# Redesigning an antibody Fv against an Actinomycetes tetratricopeptide repeat protein

The target, a tetratricopeptide repeat protein from Actinomycetes: MPTIYSATPVCSWRADLARAIPLYEATLSDFERVLGADHPHTLTCRNNLAYAYETAGDLGRAIPLFEATLAERERVLGPDHPSTLTSRNNLACAYRAAGDLSRAIPLYEATVSDCERVLGLHHPTTQVVQENLKAAIRRTQPGQRGRVDG

The starting Fv (heavy chain H: and light chain L:, each numbered sequentially): VH: EVQLQQSGPGLVKPSQTLSLTCAISGDSVSNGINLWNWIRQSPSRGLEWLGRTDYDDGWYNDYAVSVKSRITINPDTSKNQFSLQLNSVTPEDTAVYYCARIVFVLVGFSLKLAEAVWGQGTMVTVSS VL: QAVVTQPASVSGSPGQSITISCTGTSSDVRYFNYVSWYQQHPGKAPKLIIYEVSKRPSGISYRFSGSKSGNTASLTISGLQAEDEANYYCSSSDNLKSFGGGTKVTVL

This is the structural model for those sequences.
């Protein structure tokens, strides 16, 4: 699961996704109007919208938004900023959800390395990315495929 | 209540740097709900937004394309101020300069304008 | 941001109503839900009098009202008074980034 930073109240996403997505689209438009497309708050809103699409199973819309968010955070905040590291994890999670382990695993590996260096081994974000990497690797192993615990 | 008090010289020579300061009372320059703007007004151009700064885990600047190569807006947390520097001025930069604060609040899923406060204005003439 | 145009001047007699138009030159009408209006007396800073098309900040007289139709927003001043003589600026948004050219209101 991606780590979510939200500027808005959150209720049950799975129960209300059909109603929630248009609201997050409108909120993103407001932040773009007020703060501009590359402002940190606008990027948080874009991340939240991408997560809503992913949760709804719309990876075709989720992945481009995660990619755009990562690119802007790298440019504005730098590659080592905690928000940038979170975006790398979130994109890797979206790739994994799409079954694209060939992109997910290298991105998790690079992100784990950078999280350990920047945030430390005990940081909750570092531990989340480590567990996500382990889960992605298990999905490549014979005998582990097709077992889903939901 | 938030108030903005401007200061700075009213006469600047061509090719020099225009420097103005906006002192804030009633809130902190680093309070992230605030958008701290500079706007200018001249008879030929009317009201023209120049740029702004705000704080969100670091300072973020947004500058108008027309002045982006020449402008710097700097917050000063120790003095609770923000400043305008405009480099390489010409007589076309002659204007009344205003600082302005705007605040948006998130109400449900919509950003709503909550406050707008302007400084008193500073007439700046660019002349030999 | 949408470019907006205003008439250069409008005049009226005391007690009458006047209307100032603000017309977008763009097909993107999203911004016209956030039209704002500013009043400026000579030598003073602009003062926000209408935001979100028709909302008045605290302390603004009910004589000032706003509306829109399509890509045209309107500011109406009813019961025109001498102190209403000023320049009036619309903005296609509420973010301070774009202003119309201004309308000088003259009270006859």
């Amino acid at each position: 699961m991606p780590t979510i930073y939200s500027a808005t109240p959150v209720c049950s996403w799975r129960a209300d996704l059909a109603r929630a997505i248009p609201l997050y689209e409108a909120t993103l438009s407001d932040f773009e109007r007020v703060l501009g497309a590359d402002h940190p708050h606008t990027l948080t809103c874009r991340n939240n919208l991408a997560y809503a699409y992913e949760t709804a199973g719309d990876l075709g819309r989720a992945i481009p938004l995660f990619e755009a968010t990562l690119a802007e955070r790298e440019r504005v905040l730098g590659p080592d900023h905690p928000s940038t590291l979170t975006s790398r994890n979130n994109l890797a999670c979206a790739y994994r959800a799409a079954g694209d382990l060939s992109r997910a695993i290298p991105l998790y590996e690079a992100t784990v390395s950078d999280c350990e260096r920047v945030l430390g081994l005990h940081h909750p974000t570092t531990q989340v990315v480590q567990e996500n990497l382990k889960a992605a690797i298990r999905r490549t192993q014979p005998g582990q495929r097709g077992r889903v615990d939901g | 209540e938030v108030q903005l008090q401007q200061s700075g010289p009213g006469l600047v020579k061509p090719s020099q740097t225009l420097s103005l300061t906006c002192a804030i009372s009633g809130d902190s320059v680093s309070n992230g709900i605030n958008l701290w703007n500079w706007i200018r007004q001249s008879p030929s151009r009317g009201l023209e937004w120049l740029g702004r700064t705000d704080y969100d885990d670091g300072w973020y600047n947004d500058y108008a394309v027309s002045v982006k190569s020449r402008i710097t807006i700097n917050p000063d947390t120790s003095k609770n101020q923000f400043s305008l520097q405009l480099n390489s001025v010409t007589p076309e930069d002659t204007a009344v300069y205003y600082c302005a604060r705007i605040v948006f609040v998130l109400v449900g899923f919509s950003l709503k304008l909550a406050e707008a406060v302007w400084g008193q204005g500073t007439m700046v003439t660019v002349s030999s | 941001q949408a470019v907006v145009t205003q008439p250069a001047s409008v005049s009226g007699s005391p007690g009458q109503s006047i209307t100032i138009s603000c017309t977008g030159t763009s097909s993107d009408v999203r911004y016209f839900n956030y039209v704002s209006w500013y009043q400026q007396h000579p030598g003073k800073a602009p003062k926000l009098i209408i935001y979100e098309v028709s909302k008045r900040p605290s302390g603004i007289s009910y004589r000032f009202s706003g509306s829109k139709s399509g890509n045209t927003a309107s500011l109406t001043i009813s019961g025109l008074q001498a102190e209403d003589e000023a320049n009036y600026y619309c903005s296609s948004s509420d973010n301070l980034k774009s202003f119309g050219g201004g309308t000088k209101v003259t009270v006859l």

Every structure and outcome here is computed rather than measured, with each replacement judged by how a model rates the predicted interface.

## Round 1: H:Phe109Leu

H:Phe109, in CDR-H3, rests against target Leu23 and Tyr24 and makes a backbone hydrogen bond to Thr27. With leucine here, the design scores level with the start, which remains the parent. Leucine keeps only the Leu23 contact, while H:Leu111 gains a backbone hydrogen bond to target Arg33. A smaller hydrophobic side chain seems sufficient.

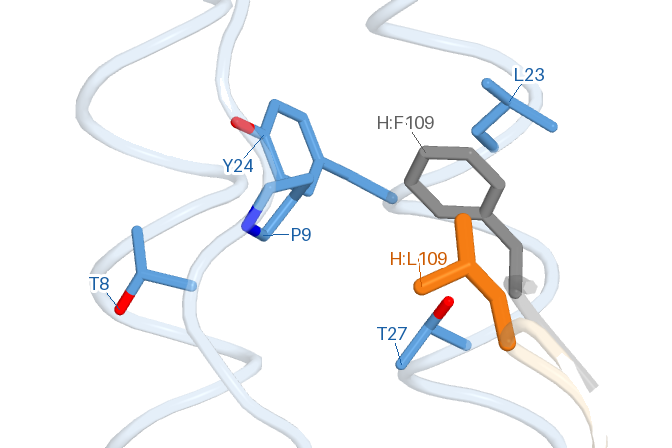
H:Phe109Leu near target Leu23, Tyr24 and Thr27, with the old side chain gray, the new one orange and target residues blue. The close-ups each come from a single predicted structure, whose polar contacts are dashed; the text counts only contacts that most of the models share.

## Round 2: H:Asp56Tyr

Tyrosine replaces a CDR-H2 aspartate that touches target His39 and His41. The modelled interaction gets stronger, and this design becomes the parent. The ring keeps both histidine contacts and adds target Pro40, probably benefiting from the way aromatic faces pack against proline.

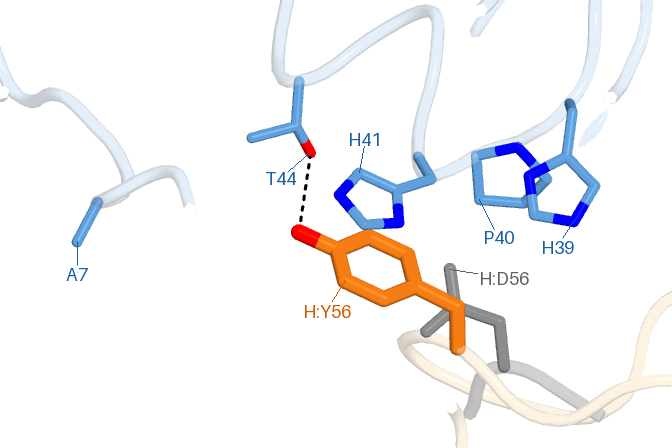
H:Asp56Tyr beside target His39, Pro40 and His41.

## Round 3: H:Tyr56Arg

That tyrosine, spanning target His39, Pro40 and His41, now becomes arginine. The variant scores below the parent. Arginine touches both histidines and hydrogen-bonds to His41, but loses Pro40, suggesting that the polar bond cannot make up for the ring's packing.

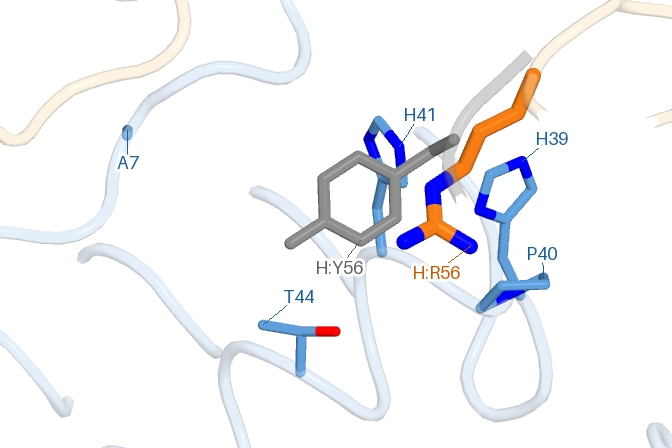
H:Tyr56Arg with target His39, Pro40 and His41.

## Round 4: H:Tyr60Asn

H:Tyr60 hydrogen-bonds to target Asp38 and lies against His39 and Pro40. Asparagine leaves the modelled interaction essentially unchanged and is not adopted. It preserves the packing without the hydrogen bond, so that bond may contribute little.

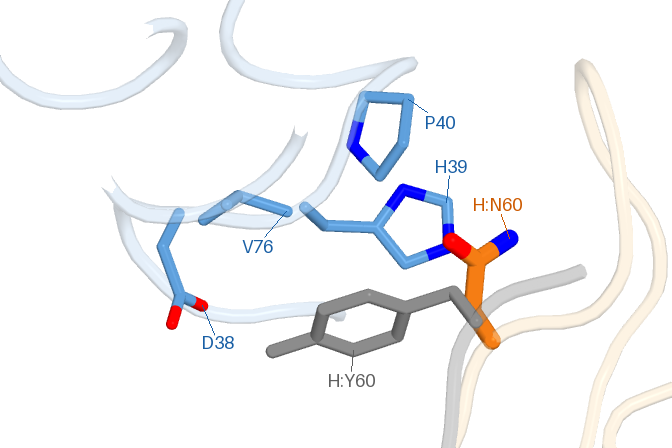
H:Tyr60Asn near target Asp38, His39 and Pro40.

## Round 5: H:Leu111Tyr

H:Leu111 nestles against Asp30, Phe31 and Val34 on a target helix, its backbone hydrogen-bonded to Asp30. The tyrosine variant is expected to be a far weaker binder. The model cannot place it reliably, so its contacts are unknown. Perhaps this spot is too snug for a large ring with a polar tip.

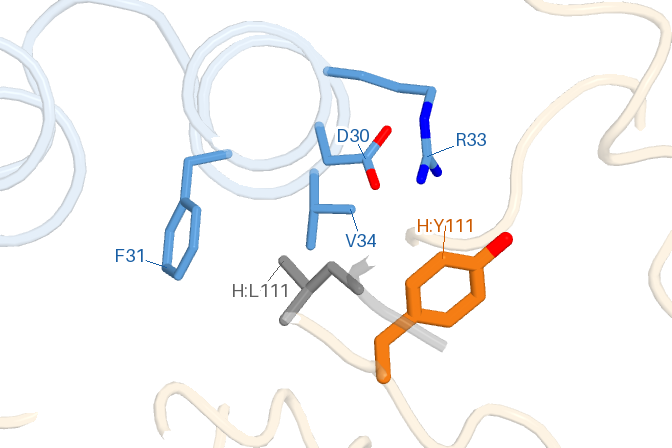
H:Leu111Tyr overlaid on the parent's pose, with target Asp30, Phe31 and Val34.

## Round 6: H:Tyr60Lys/Leu106Ser/Phe109Glu/Leu111Phe

In the parent, H:Tyr60 meets target Asp38, His39 and Pro40, H:Leu106 touches Val10, H:Phe109 contacts Leu23 and Thr27, and H:Leu111 covers Asp30, Phe31 and Val34. With all four replaced, the design scores far below the parent, and no dependable binding geometry emerges. Lost hydrophobic packing or crowding at H:111 could be responsible, but no single replacement can be blamed.

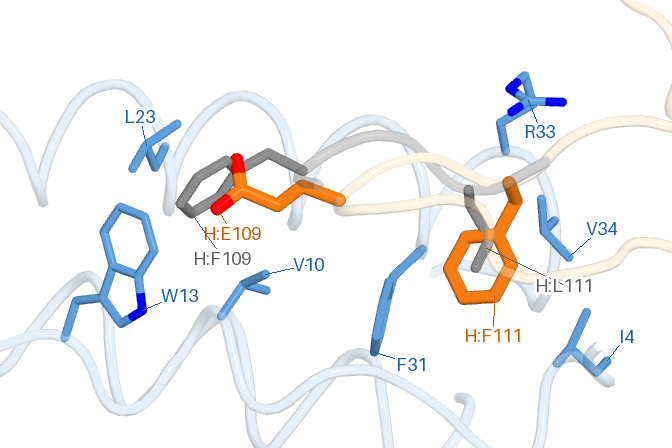
H:Phe109Glu/Leu111Phe with target Val10, Leu23, Phe31 and Val34.

## Round 7: H:Asn34Val

Valine replaces a CDR-H1 asparagine that has no consistent contact with the target. The design scores above the parent and is carried forward. Valine makes no lasting contact either, but the binder repositions: H:Ile33 gains target Phe31 and Leu35, while H:Leu35 loses its packing against target Leu35. The benefit is probably indirect, through how the loop presents H:Ile33.

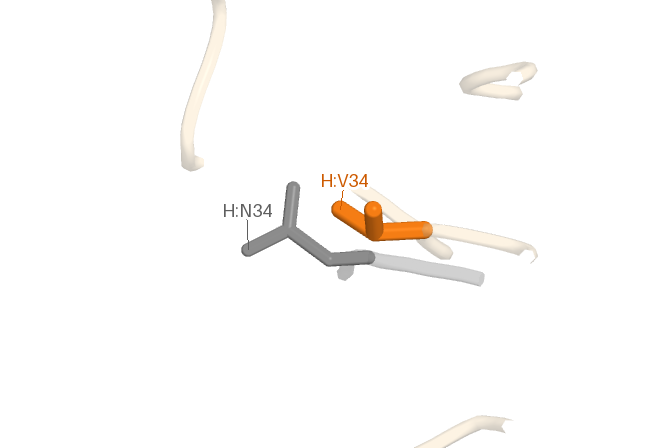
H:Asn34Val, with no target residue near enough to draw.

## Round 8: H:Leu35Met/Tyr56Leu/Phe109Met/Ser110Arg

H:Leu35 only grazes target Val34 and Leu35, as H:Ser110 does Asp30. H:Tyr56 contacts target Pro40 and His41 and hydrogen-bonds to Thr44, while H:Phe109 meets Leu23, Tyr24 and Thr27. When all four change, the modelled interaction gets weaker.

H:Arg110 forms a salt bridge with target Asp30, and H:Met35 packs against Val34. However, H:Leu56 loses target Pro40 and Thr44, H:Met109 loses Tyr24, and a shifted pose takes H:Ile33 off Phe31 and Leu35. Together, the losses appear to outweigh the gains.

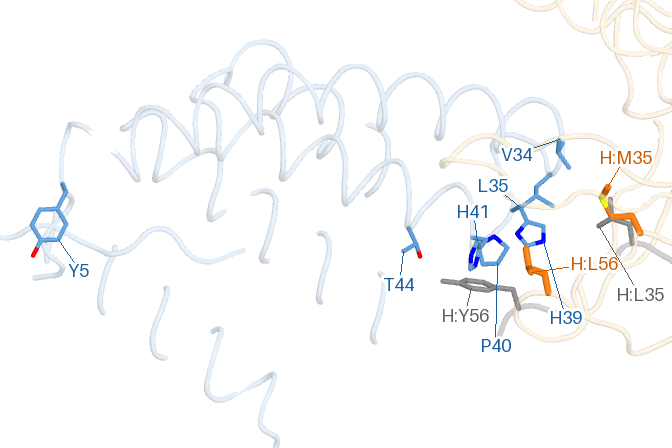
H:Leu35Met/Tyr56Leu near target Val34, Leu35, Pro40 and His41.

## Round 9: H:Phe109Gln

Glutamine replaces the ring lying on target Leu23 and Tyr24. A weaker binder is expected. The pose adjusts, and glutamine touches target Ala26 and Thr27 instead, without the backbone hydrogen bond. Since leucine is tolerated here, hydrophobic contact with Leu23 looks like the important feature.

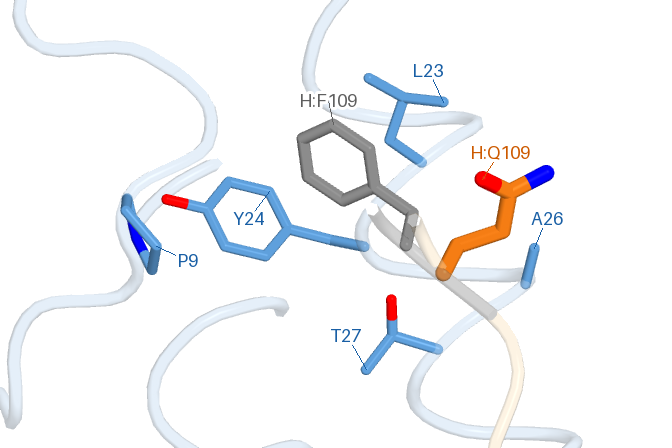
H:Phe109Gln among target Leu23, Tyr24, Ala26 and Thr27.

## Round 10: L:Asp94Tyr

L:Asp94, in CDR-L3, forms a salt bridge with target Arg33. Tyrosine here scores far below the parent and leaves the binder's placement uncertain. Removing the arginine's charged partner is a likely cause, and the added bulk may contribute.

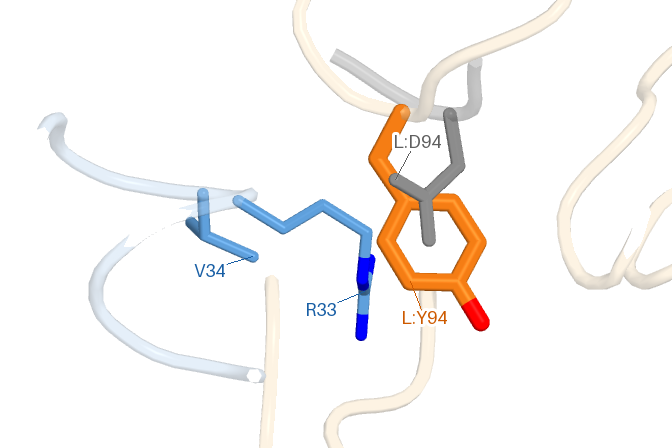
L:Asp94Tyr overlaid on the parent's pose, beside target Arg33 and Val34.

## Round 11: H:Ile33Ser

H:Ile33 sits against target Phe31, Leu35 and His41. With serine, the modelled interaction weakens. Serine has no stable hold on the target, although the binder shifts to bring H:Leu35 onto target Leu35 and H:Tyr60 onto Val76. A small polar group presumably cannot cover this largely hydrophobic patch.

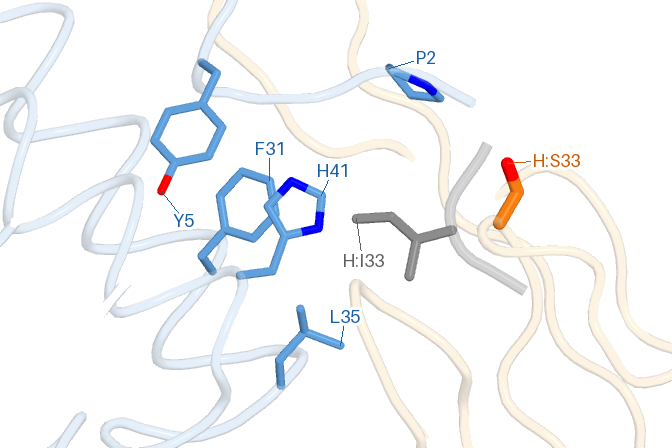
H:Ile33Ser with target Phe31, Leu35 and His41.

## Round 12: L:Asp94Pro

Proline now replaces the aspartate paired with target Arg33. The result is expected to be a much weaker binder. Proline merely brushes target Val34, and the altered pose separates H:Ile33 from Phe31 and Leu35. Two very different uncharged replacements now point to the salt bridge's importance.

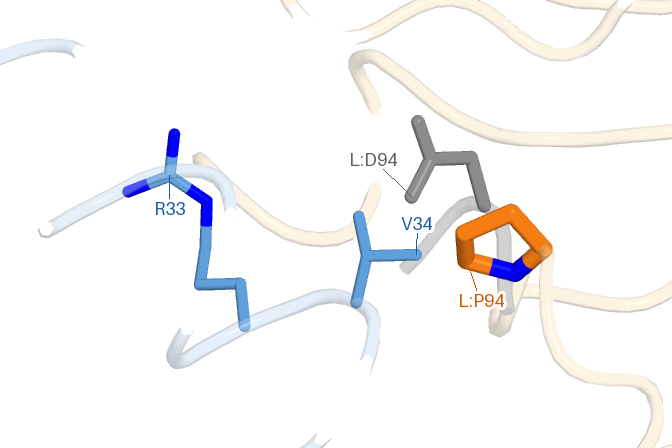
L:Asp94Pro beside target Arg33 and Val34.

## Round 13: H:Ser110Thr

H:Ser110 makes only glancing contact with target Asp30. Threonine scores about the same, and the parent stays. The contact remains marginal, so the extra methyl group seems to find nothing useful to do.

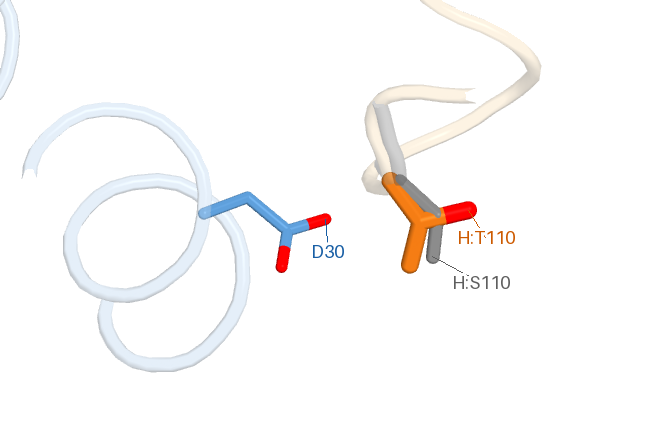
H:Ser110Thr next to target Asp30.

## Round 14: H:Ser28Pro/Asn31Asp/Asp57Glu/Gly58Ile

These replacements fall on two CDR-H1 and two CDR-H2 residues, none in sustained contact with the target. The modelled interaction gets stronger, and all four enter the parent.

H:Glu57 reaches target His81 and hydrogen-bonds to Ser83, while H:Ile58 packs against Pro40 and Leu77. As the binder resettles, H:Tyr56 adds packing with target Thr44, and H:Tyr60 with Val76. H:Pro28 and H:Asp31 remain without regular partners. The wider CDR-H2 footprint is a plausible explanation, though the individual contributions cannot be separated.

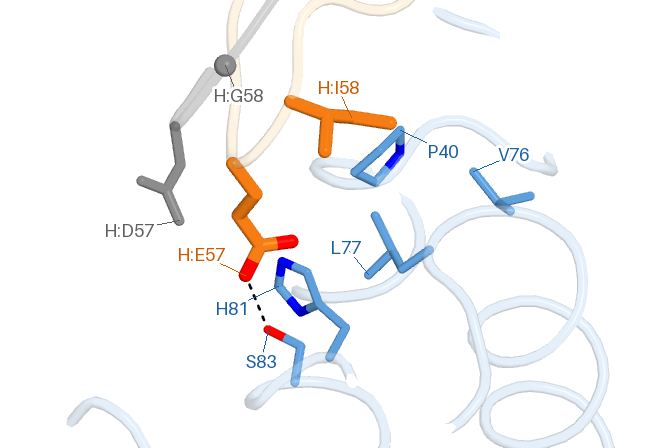
H:Asp57Glu/Gly58Ile with target Pro40, Leu77, His81 and Ser83.

## Round 15: H:Tyr56Leu

H:Tyr56 now covers target Pro40, His41 and Thr44, hydrogen-bonding to the last. Leucine, introduced alone this time, scores below the parent. It touches target Leu35, His39 and His41 in a shifted pose, which costs H:Ile33 its Phe31 and His41 contacts and H:Glu57 its bond to Ser83. Tyrosine may both grip the target and keep its neighbours aligned.

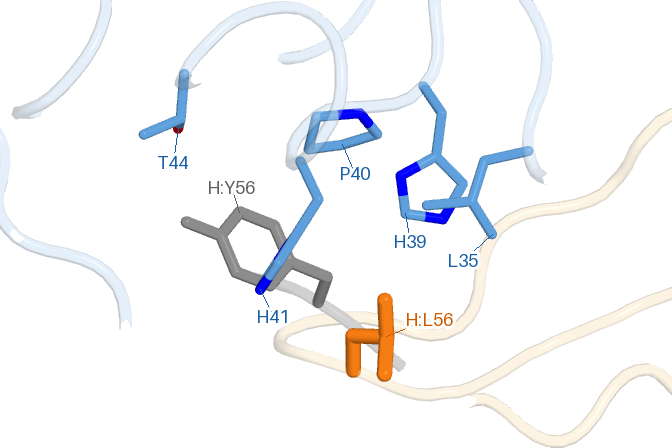
H:Tyr56Leu among target Leu35, His39, Pro40, His41 and Thr44.

## Round 16: L:Asp94Pro

Proline is tried in the updated parent, where L:Asp94 still pairs with target Arg33. The modelled interaction gets weaker, though less sharply than in round 12. Proline only skims target Arg33 and Val34, and H:Arg52 moves its hydrogen bond from the backbone of target Val34 to that of Leu35. The broader heavy-chain interface may cushion the loss of the salt bridge.

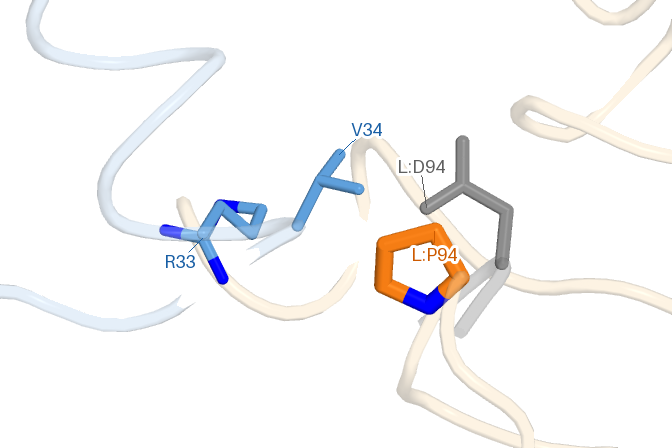
L:Asp94Pro with target Arg33 and Val34.

## The final design: H:Ser28Pro/Asn31Asp/Asn34Val/Asp56Tyr/Asp57Glu/Gly58Ile

The best design combines the replacements from rounds 2, 7 and 14. Its interface is confidently modelled, and it is expected to be a far stronger binder than the start.

Its sequence: VH: EVQLQQSGPGLVKPSQTLSLTCAISGDPVSDGIVLWNWIRQSPSRGLEWLGRTDYYEIWYNDYAVSVKSRITINPDTSKNQFSLQLNSVTPEDTAVYYCARIVFVLVGFSLKLAEAVWGQGTMVTVSS VL: QAVVTQPASVSGSPGQSITISCTGTSSDVRYFNYVSWYQQHPGKAPKLIIYEVSKRPSGISYRFSGSKSGNTASLTISGLQAEDEANYYCSSSDNLKSFGGGTKVTVL

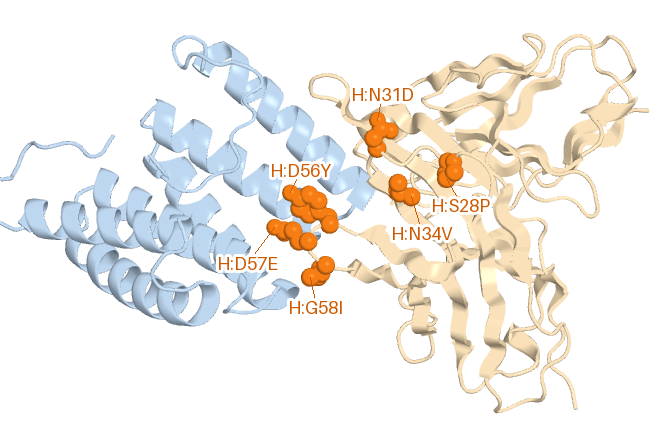
The final complex, with the target pale blue, the binder pale orange and side chains that differ from the start as orange spheres.

## What this target wants from a binder

Along the target's helical stretch from Leu23 to Leu35, the predictions favor hydrophobic packing beside a salt bridge. That means phenylalanine or leucine at H:109 against Leu23, leucine at H:111 against Phe31 and Val34, isoleucine at H:33 against Phe31 and Leu35, and aspartate at L:94 facing Arg33. Valine at H:34 appears to help indirectly.

Around target Pro40, they favor tyrosine at H:56 over aspartate, arginine or leucine. Glutamate at H:57 and isoleucine at H:58, favored as part of a group, extend the interface to target Leu77, His81 and Ser83. H:60 tolerates asparagine, and H:110 threonine.

The predictions argue against polar side chains at H:33 or H:109, and most strongly against tyrosine at H:111 or giving up the negative charge at L:94.